# Designing a nanobody against an acyl carrier protein

The target is an acyl carrier protein from Gemmatimonas sp.: MSESTALQVRAVFTSVLGVPAEQLSDDASPDTIPSWDSLTHINLMLDIEGACGVQFEPDELMELRTVGAVVQRVVAARA

The starting nanobody, numbered sequentially along its chain: EVKLVESGGGLVQPGGSLRLSCAASGSISSLEHIGWYRQTPGKQRDLVADISSDGSTVYGDSVKGRFTISRDNTKNTVYLQMNSLKPEDTAVYYCYGATESFDFYWGQGTQVTVSS

Co-folded model of the target and the binder:
């Protein structure tokens, strides 16, 4: 369950940020991925909502700053 | 803190034009990105246009060639010129701003309706 969700989320990251999945460890963040900036962050979160069938609250967007945090948030939404 | 206020929305016929304004209460030079998203009922917000602090612009694929974003730092205002409007452009248009530190600011939205 969570492994499949993790793959879905990472696929969106790869598509939006233009980086291979090998660079998308759970600790990956805007500090480690140059293409992950504030604009691409918004686009990334919107695409995850559409692809995974979840909705993020506006105030939580600033808190979802690692790949792992996003995966766990989507896992929680599907539980 | 930055406050963003949109204006210029309304009802327009297909093929028409509108100009949206987004006025900021603080200096827009503190924002790394400022621009517009739009949302139609039942859909996610889509990027319309973004202008970066260096003047670089990005447009959504569906608006390229029809919409132009510009900024006037002396008036703390960003403009969206919308030409050749289509019914598909009907949406609530939100001004947004983002800092390098991932602070995000959204306006209240302005309705644009393209209908004959």
């Amino acid at each position: 369950m969570s492994e499949s969700t993790a793959l879905q989320v990472r696929a969106v990251f790869t598509s939006v940020l233009g980086v291979p999945a090998e660079q998308l460890s759970d600790d990956a963040s805007p500090d480690t991925i140059p293409s992950w900036d504030s604009l691409t962050h918004i686009n990334l979160m919107l695409d995850i909502e559409g692809a995974c069938g979840v909705q993020f609250e506006p105030d939580e967007l600033m808190e979802l700053r690692t790949v792992g945090a996003v995966v766990q948030r989507v896992v929680a939404a599907r539980a | 803190e930055v406050k963003l206020v949109e204006s210029g929305g309304g009802l327009v016929q297909p093929g028409g034009s509108l100009r949206l304004s987004c006025a900021a209460s603080g200096s827009i030079s503190s924002l790394e990105h400022i621009g517009w998203y739009r949302q139609t009922p039942g859909k996610q917000r889509d990027l319309v246009a973004d202008i970066s602090s260096d003047g670089s612009t990005v447009y959504g694929d569906s608006v390229k060639g029809r919409f132009t974003i510009s900024r006037d730092n002396t008036k703390n205002t960003v403009y969206l010129q919308m030409n050749s409007l289509k019914p598909e452009d009907t949406a609530v248009y939100y001004c947004y701003g983002a800092t390098e530190s991932f602070d995000f600011y959204w306006g209240q939205g302005t309705q644009v309706t393209v209908s004959s």

Every structure and outcome here comes from prediction, not from laboratory measurement.

## CDR2 and CDR3

Problem: The starting nanobody is the incumbent, the design to beat. A variant puts histidine in place of its Asp50, a CDR2 residue resting against the target's Leu39. Is it predicted to be better, worse or tied?

Solution: Tied, so Asp50 stays. His50 also meets Leu39, which suggests this contact does not need a negative charge.

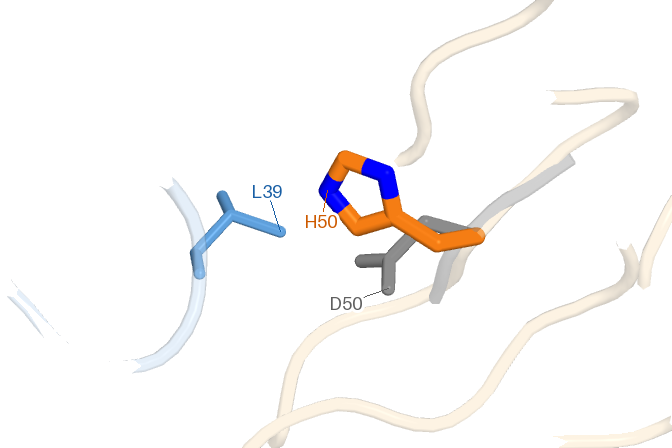
Histidine in place of Asp50 beside Leu39, with the old binder overlaid on the new pose, the old side chain gray, the new orange and target residues blue. These views use one predicted model apiece and draw its polar contacts as dashes; the description keeps to bonds found in a majority of the models.

Problem: In CDR3, Phe102 lies against the target's Pro30, Trp36, Asp37, Ser38 and His41. Gain, loss or no change from methionine in its place?

Solution: No predicted change, and Phe102 stays. Met102 gives up Trp36 and Asp37 but reaches the target's Arg65. Its flexible chain may adapt well enough to replace the ring.

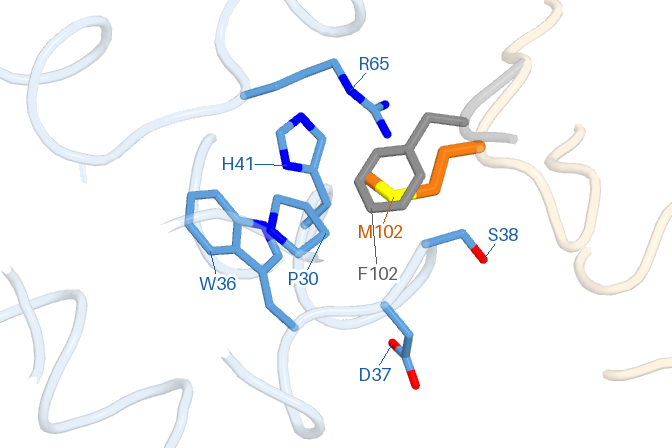
Methionine in place of Phe102, with target Pro30, Ser38, His41 and Arg65.

Problem: Phe104, also in CDR3, touches the target's Ser38, His41 and Ile42. Does tryptophan in its place make a weaker or stronger predicted partner?

Solution: Apparently neither, and the incumbent stands. Trp104 adds the target's Met62, but the nanobody's Tyr37 loses its hydrogen bond to target Asn43. Extra bulk seems to bring no net benefit.

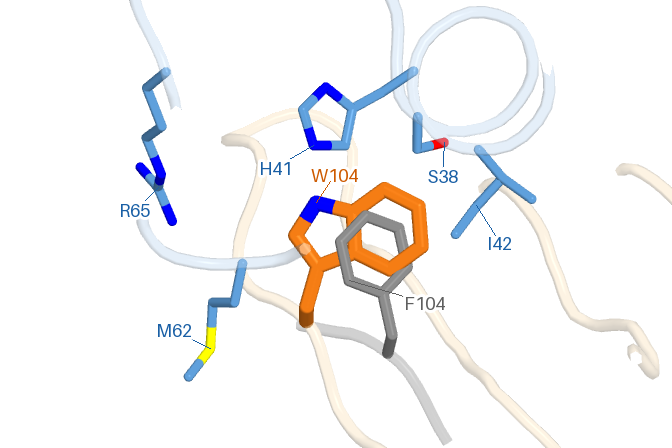
Tryptophan in place of Phe104, with target Ser38, His41, Ile42 and Met62.

Problem: CDR3 receives arginine in place of Glu100, which has no lasting target contact, and histidine in place of Asp103, which grazes the target's Met62. How would you describe the predicted impact on binding?

Solution: Positive, most likely, and both mutations carry forward. His103 settles against Met62, Arg100 stays clear of the target, and the nanobody's Glu32 gains hydrogen bonds to target Ser38. Shedding negative charge may suit this acidic protein, though neither mutation can be credited alone.

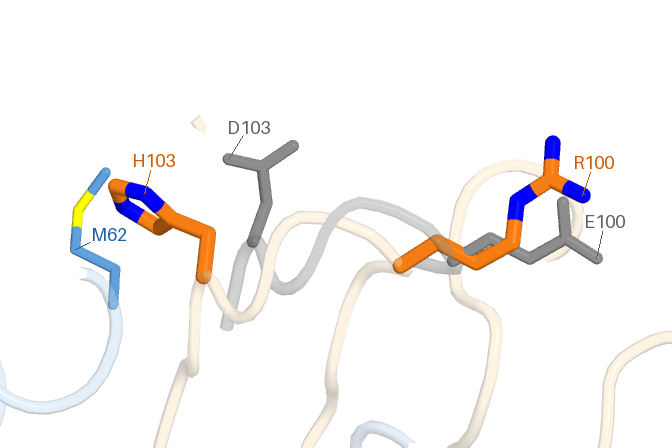
Arginine in place of Glu100 and histidine in place of Asp103, with target Met62.

Problem: Phe104 now touches the target's Ser38, His41, Ile42 and Leu61. With methionine in its place, is the prediction better, worse or a tie?

Solution: A tie, so Phe104 remains. Met104 keeps all but Ser38, which the nanobody's His33 picks up. An aromatic ring appears dispensable here.

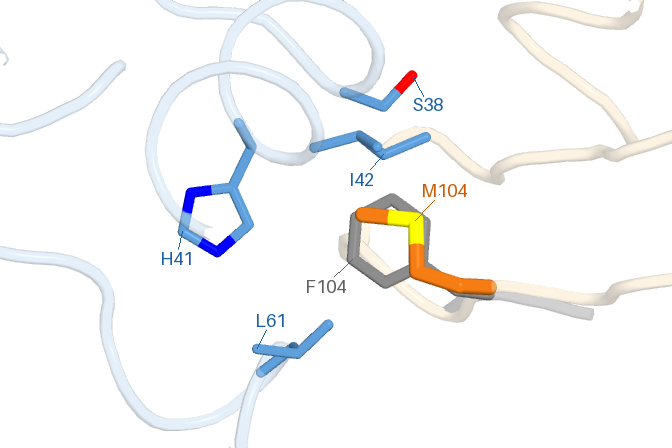
Methionine in place of Phe104, with target Ser38, His41, Ile42 and Leu61.

Problem: The incumbent's Phe102 spans the target's Pro30, Asp37, Ser38, His41, Met62 and Arg65. Gain, loss or no change from leucine in its place?

Solution: A predicted loss. Leu102 lets go of Pro30 and Asp37, probably because a short, branched side chain cannot cover the same surface.

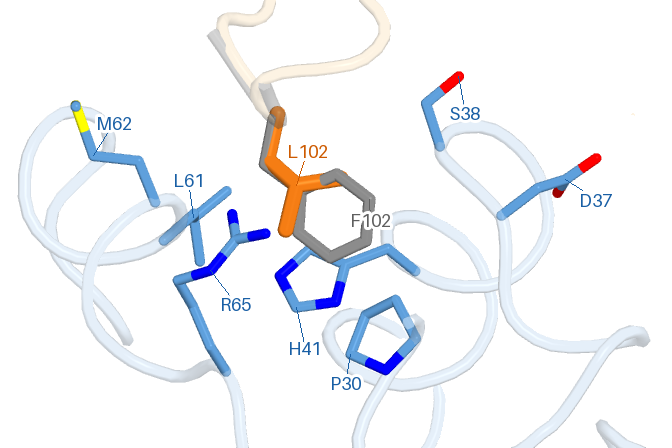
Leucine in place of Phe102, with target Pro30, Asp37, Ser38 and His41.

## CDR1 and CDR2

Problem: His33 in CDR1 hydrogen-bonds to the target's Asp37 and, like Asp50, touches its Leu39. With valine in place of His33 and arginine in place of Asp50, is the predicted partnership weaker or stronger?

Solution: Weaker, it appears. Both still touch Leu39, and Arg50 hydrogen-bonds to target Asn43, but the nanobody sits differently and loses its bonds from positions 33 and 32 to Asp37 and Ser38. Losing that polar anchor may be the cost, though either mutation could be responsible.

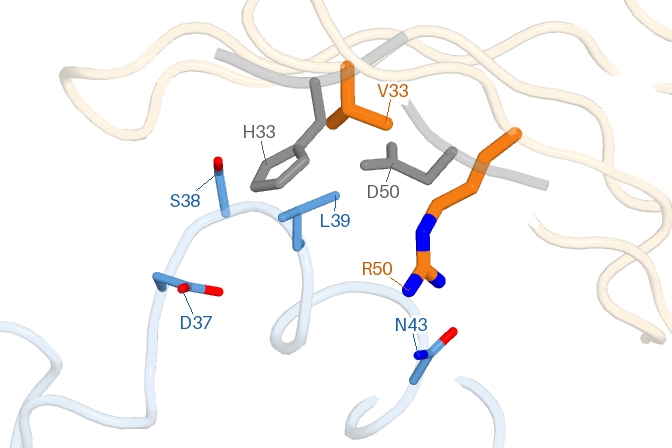
Valine in place of His33 and arginine in place of Asp50, with target Asp37, Leu39 and Asn43.

## CDR3 and the surface around the target's His41

Problem: A variant has aspartate in place of Ser101, whose backbone hydrogen-bonds to the target's Arg65, and leucine in place of Phe102, which stretches from target Pro30 to Met62. What is the predicted impact on binding?

Solution: Negative, most likely. Asp101 keeps the backbone bond without adding a salt bridge, while Leu102 loses Pro30, Asp37 and Met62. Leucine fares worse alone too, so it may account for the result.

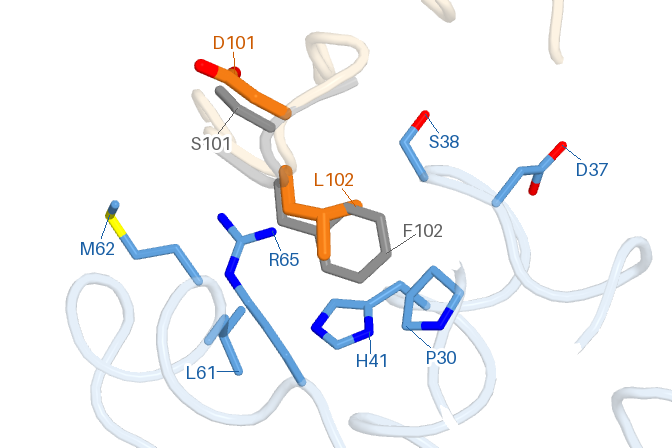
Aspartate in place of Ser101 and leucine in place of Phe102, with target Pro30, Asp37, Met62 and Arg65.

Problem: Consider isoleucine in place of Phe104, whose ring touches the target's Ser38, His41, Ile42 and Leu61. Is the prediction better, worse or a tie?

Solution: Better, and Ile104 joins the incumbent. It touches only Ile42, while the nanobody's His33 gains target Ser38. Since the methionine variant gains that contact too and only ties, contacts do not explain the improvement. A compact side chain may simply fit more comfortably.

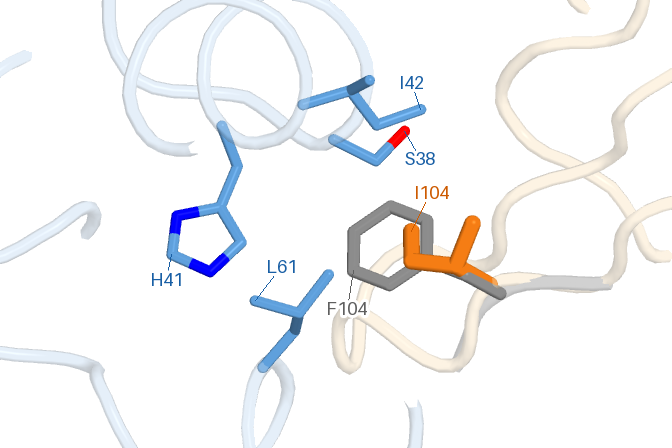
Isoleucine in place of Phe104, with target Ser38, His41, Ile42 and Leu61.

Problem: Gain, loss or no change from glycine in place of Asp54, a CDR2 residue with no persistent target contact, plus phenylalanine in place of Ile104, which touches the target's Ile42?

Solution: A predicted loss. Phe104 regains the target's Ser38, His41 and Leu61, and Gly54 stays clear. Undoing the isoleucine mutation probably explains it, although glycine's share is unknown.

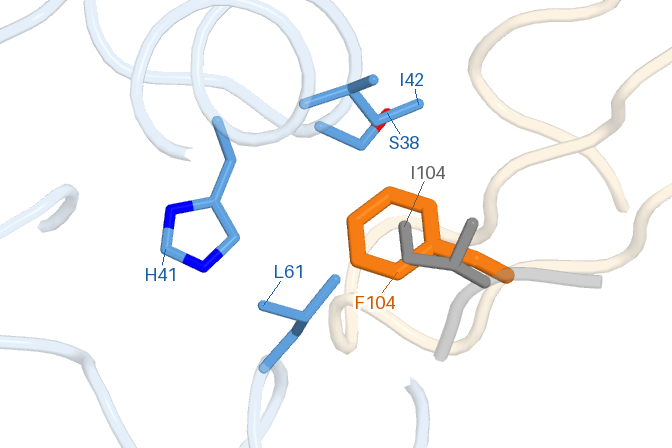
Phenylalanine in place of Ile104, with target Ser38, His41, Ile42 and Leu61.

Problem: Phe102 now covers the target's Pro30, Trp36, Asp37, Ser38, His41, Met62 and Arg65. Does isoleucine in its place make a weaker or stronger predicted partner?

Solution: Weaker, it appears. Ile102 retains only Pro30, Ser38 and His41. Like leucine, it probably lacks the reach of phenylalanine or methionine.

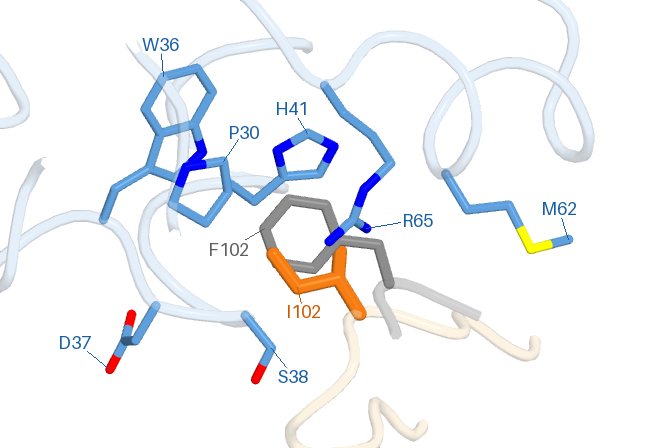
Isoleucine in place of Phe102, with target Pro30, Trp36, Ser38 and His41.

## The CDR loops around the target's Leu39 and Ile42

Problem: His33 hydrogen-bonds to the target's Asp37 and touches its Ser38 and Leu39, while His103 skims its Met62. How would tyrosine in place of His33 and tryptophan in place of His103 affect predicted binding?

Solution: Very negatively, most likely. No reliable binding position emerges, so the new contacts are unknown. Either larger ring might crowd the interface.

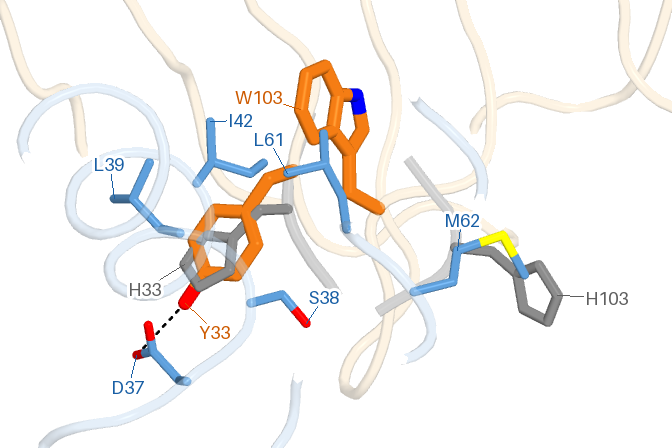
Tyrosine in place of His33 and tryptophan in place of His103, with target Asp37, Leu39 and Met62.

Problem: With Ile104 now present, a variant again puts leucine in place of Phe102, which covers the target from Pro30 and Trp36 across to Met62. Is it predicted to be better, worse or tied?

Solution: Worse. Leu102 holds only the target's Ser38, His41 and Arg65, so the preference for broader coverage seems to survive the neighboring mutation.

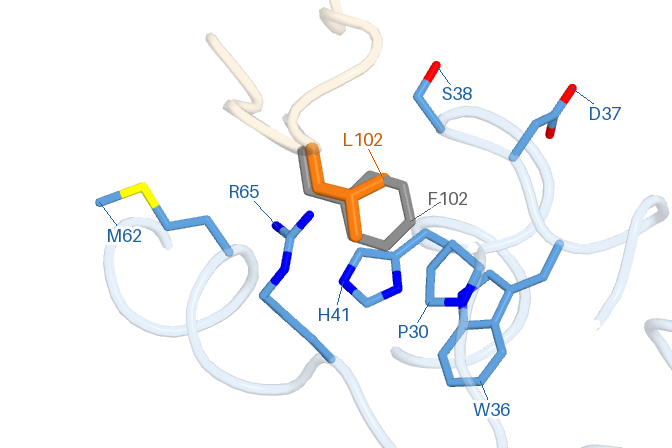
Leucine in place of Phe102, with target Pro30, Trp36, Ser38, His41 and Arg65.

Problem: Ala98 in CDR3 only brushes the target's Ser38 and Ile42. Gain, loss or no change from glutamine in its place?

Solution: A large predicted loss, with no trustworthy placement on the target. Alanine probably occupies a space too tight for a long polar side chain.

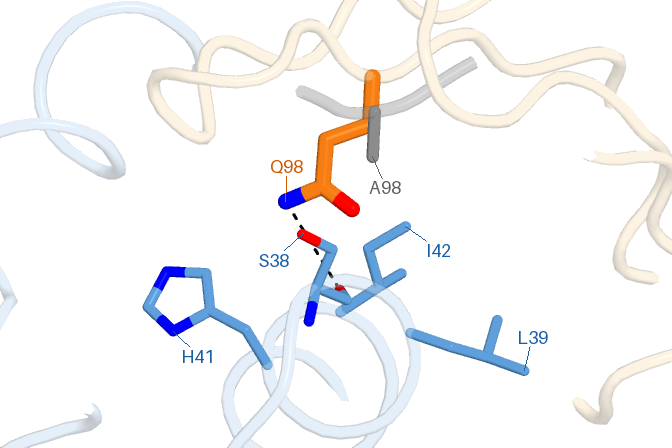
Glutamine in place of Ala98, with target Ser38, Leu39, His41 and Ile42.

Problem: CDR3's Tyr96 rests on the target's Leu39 and Ile42, and Ser101 grazes its Met62 and Arg65. Do arginine in place of Tyr96 and leucine in place of Ser101 make a weaker or stronger predicted partner?

Solution: Much weaker, it appears, and the complex is too uncertain to interpret. Putting a charge against hydrophobic residues is a plausible cause, but leucine may contribute.

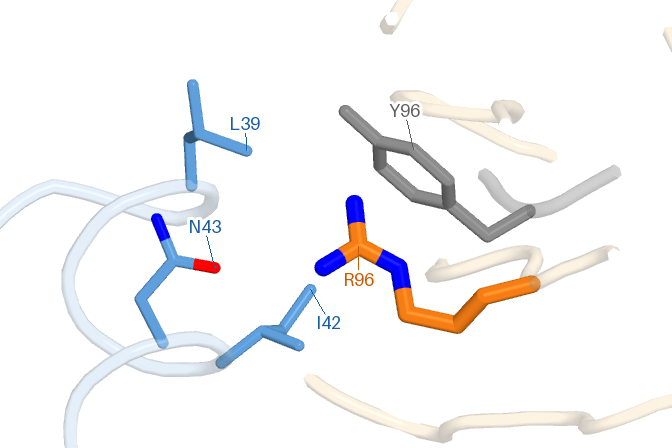
Arginine in place of Tyr96, with target Leu39, Ile42 and Asn43.

Problem: A variant has tyrosine in place of Asp50, which touches the target's Leu39, and glutamine in place of His103, which skims its Met62. How would you describe the predicted impact on binding?

Solution: Strongly negative, most likely, with no dependable arrangement of the pair. Tyrosine may be too large where histidine is tolerated, though glutamine cannot be cleared.

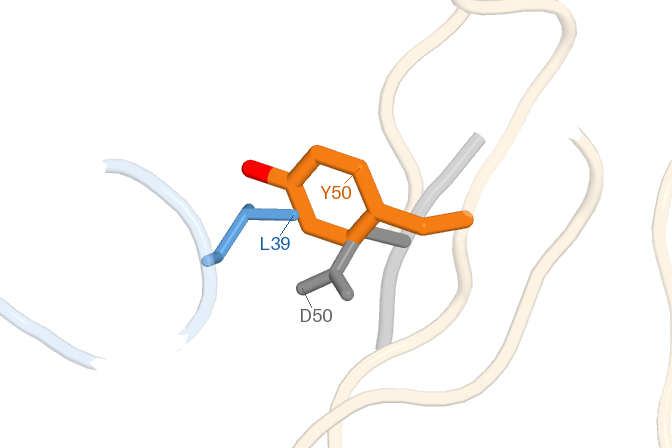
Tyrosine in place of Asp50, with target Leu39.

Problem: Tyrosine in place of Asp50, beside the target's Leu39, now accompanies glutamine in place of His33, the hydrogen-bond partner of target Asp37. Is the prediction better, worse or a tie?

Solution: Far worse, and the binding position is again unresolved. Both Tyr50 variants fare badly, but so does every variant lacking His33, so the cause remains ambiguous.

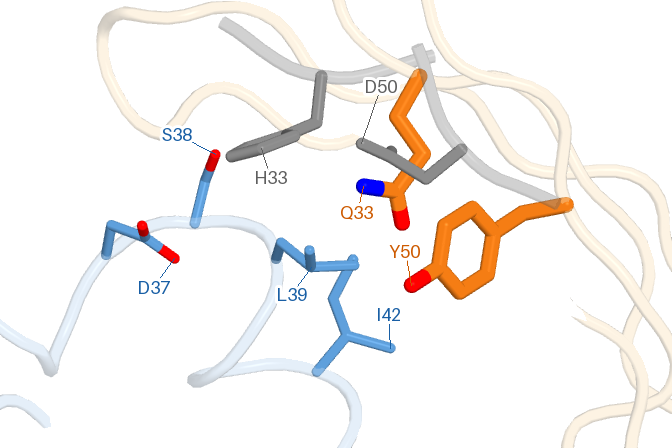
Glutamine in place of His33 and tyrosine in place of Asp50, with target Asp37, Ser38 and Leu39.

Problem: CDR1's Glu32 hydrogen-bonds to the target's Ser38 while sitting near its similarly charged Asp37, and Tyr96 touches its Leu39 and Ile42. Gain, loss or no change from leucine in place of Glu32 and tryptophan in place of Tyr96?

Solution: A large predicted loss, leaving no credible complex. Leucine removes the charge repulsion but cannot make glutamate's hydrogen bonds, and tryptophan may overfill its site. Either could matter.

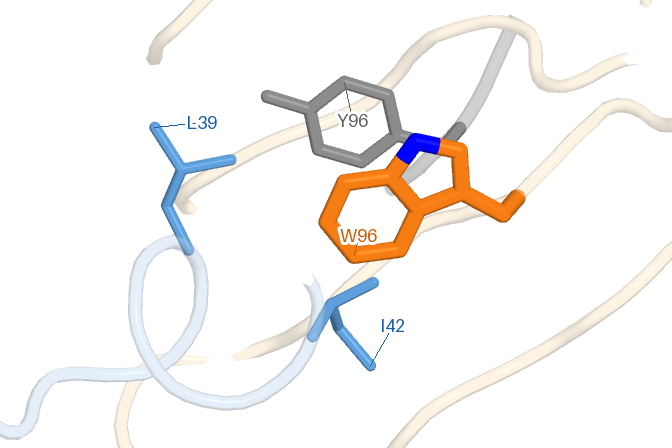
Tryptophan in place of Tyr96, with target Leu39 and Ile42.

Problem: A variant has phenylalanine in place of Tyr96, against the target's Leu39 and Ile42, and glutamate in place of Ser101, which grazes its Met62 and Arg65. Is it a weaker or stronger predicted partner?

Solution: Stronger, it appears, and both mutations are kept. Each residue touches what its predecessor did, so contacts offer no explanation. Dropping the hydroxyl may suit the hydrophobic patch, or Glu101 may be attracted to Arg65, though no salt bridge appears.

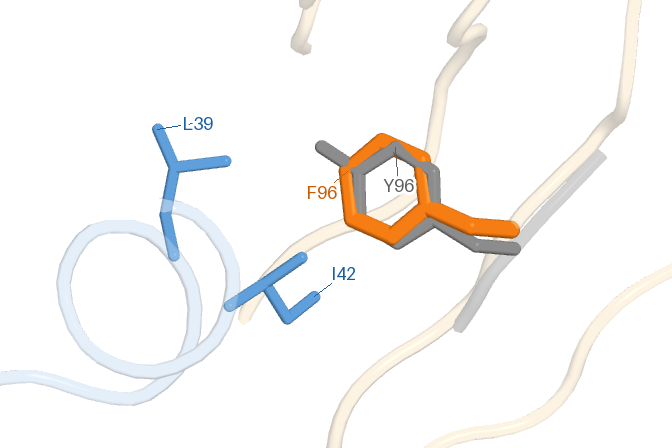
Phenylalanine in place of Tyr96, with target Leu39 and Ile42.

## The whole interface

The best design carries Phe96, Arg100, Glu101, His103 and Ile104. It is predicted to be far better than the start, with moderate confidence in its interface.

Its sequence: EVKLVESGGGLVQPGGSLRLSCAASGSISSLEHIGWYRQTPGKQRDLVADISSDGSTVYGDSVKGRFTISRDNTKNTVYLQMNSLKPEDTAVYYCFGATREFHIYWGQGTQVTVSS

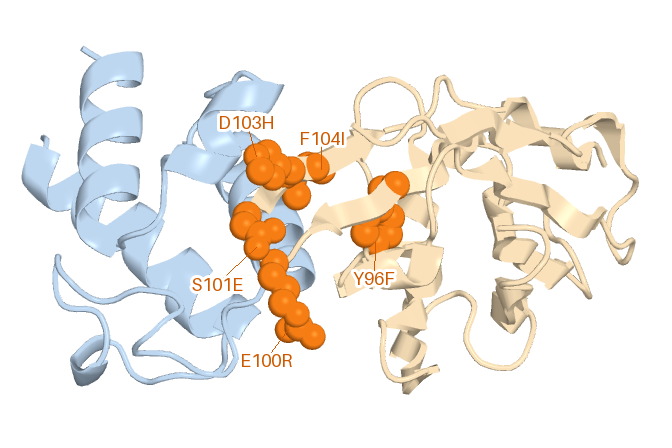
The final complex, with the target pale blue, the nanobody pale orange and the mutated side chains as orange spheres.

The predictions favor a close hydrophobic fit around the target's Leu39 and Ile42: phenylalanine at nanobody position 96, small alanine at 98 and compact isoleucine at 104, supported by framework Tyr37 and Trp106. Position 102 needs reach across the target's Pro30, Trp36 and His41, which phenylalanine supplies, with methionine tying in the starting design. The favored designs also keep His33 and Glu32 hydrogen-bonded to the target's Asp37 and Ser38, and place His103 beside its Met62.

The predictions argue against leucine or isoleucine at 102 and glutamine at 98. Less certainly, because these mutations come in pairs, they discourage replacing Glu32 or His33, or putting tyrosine or arginine at 50, or arginine or tryptophan at 96.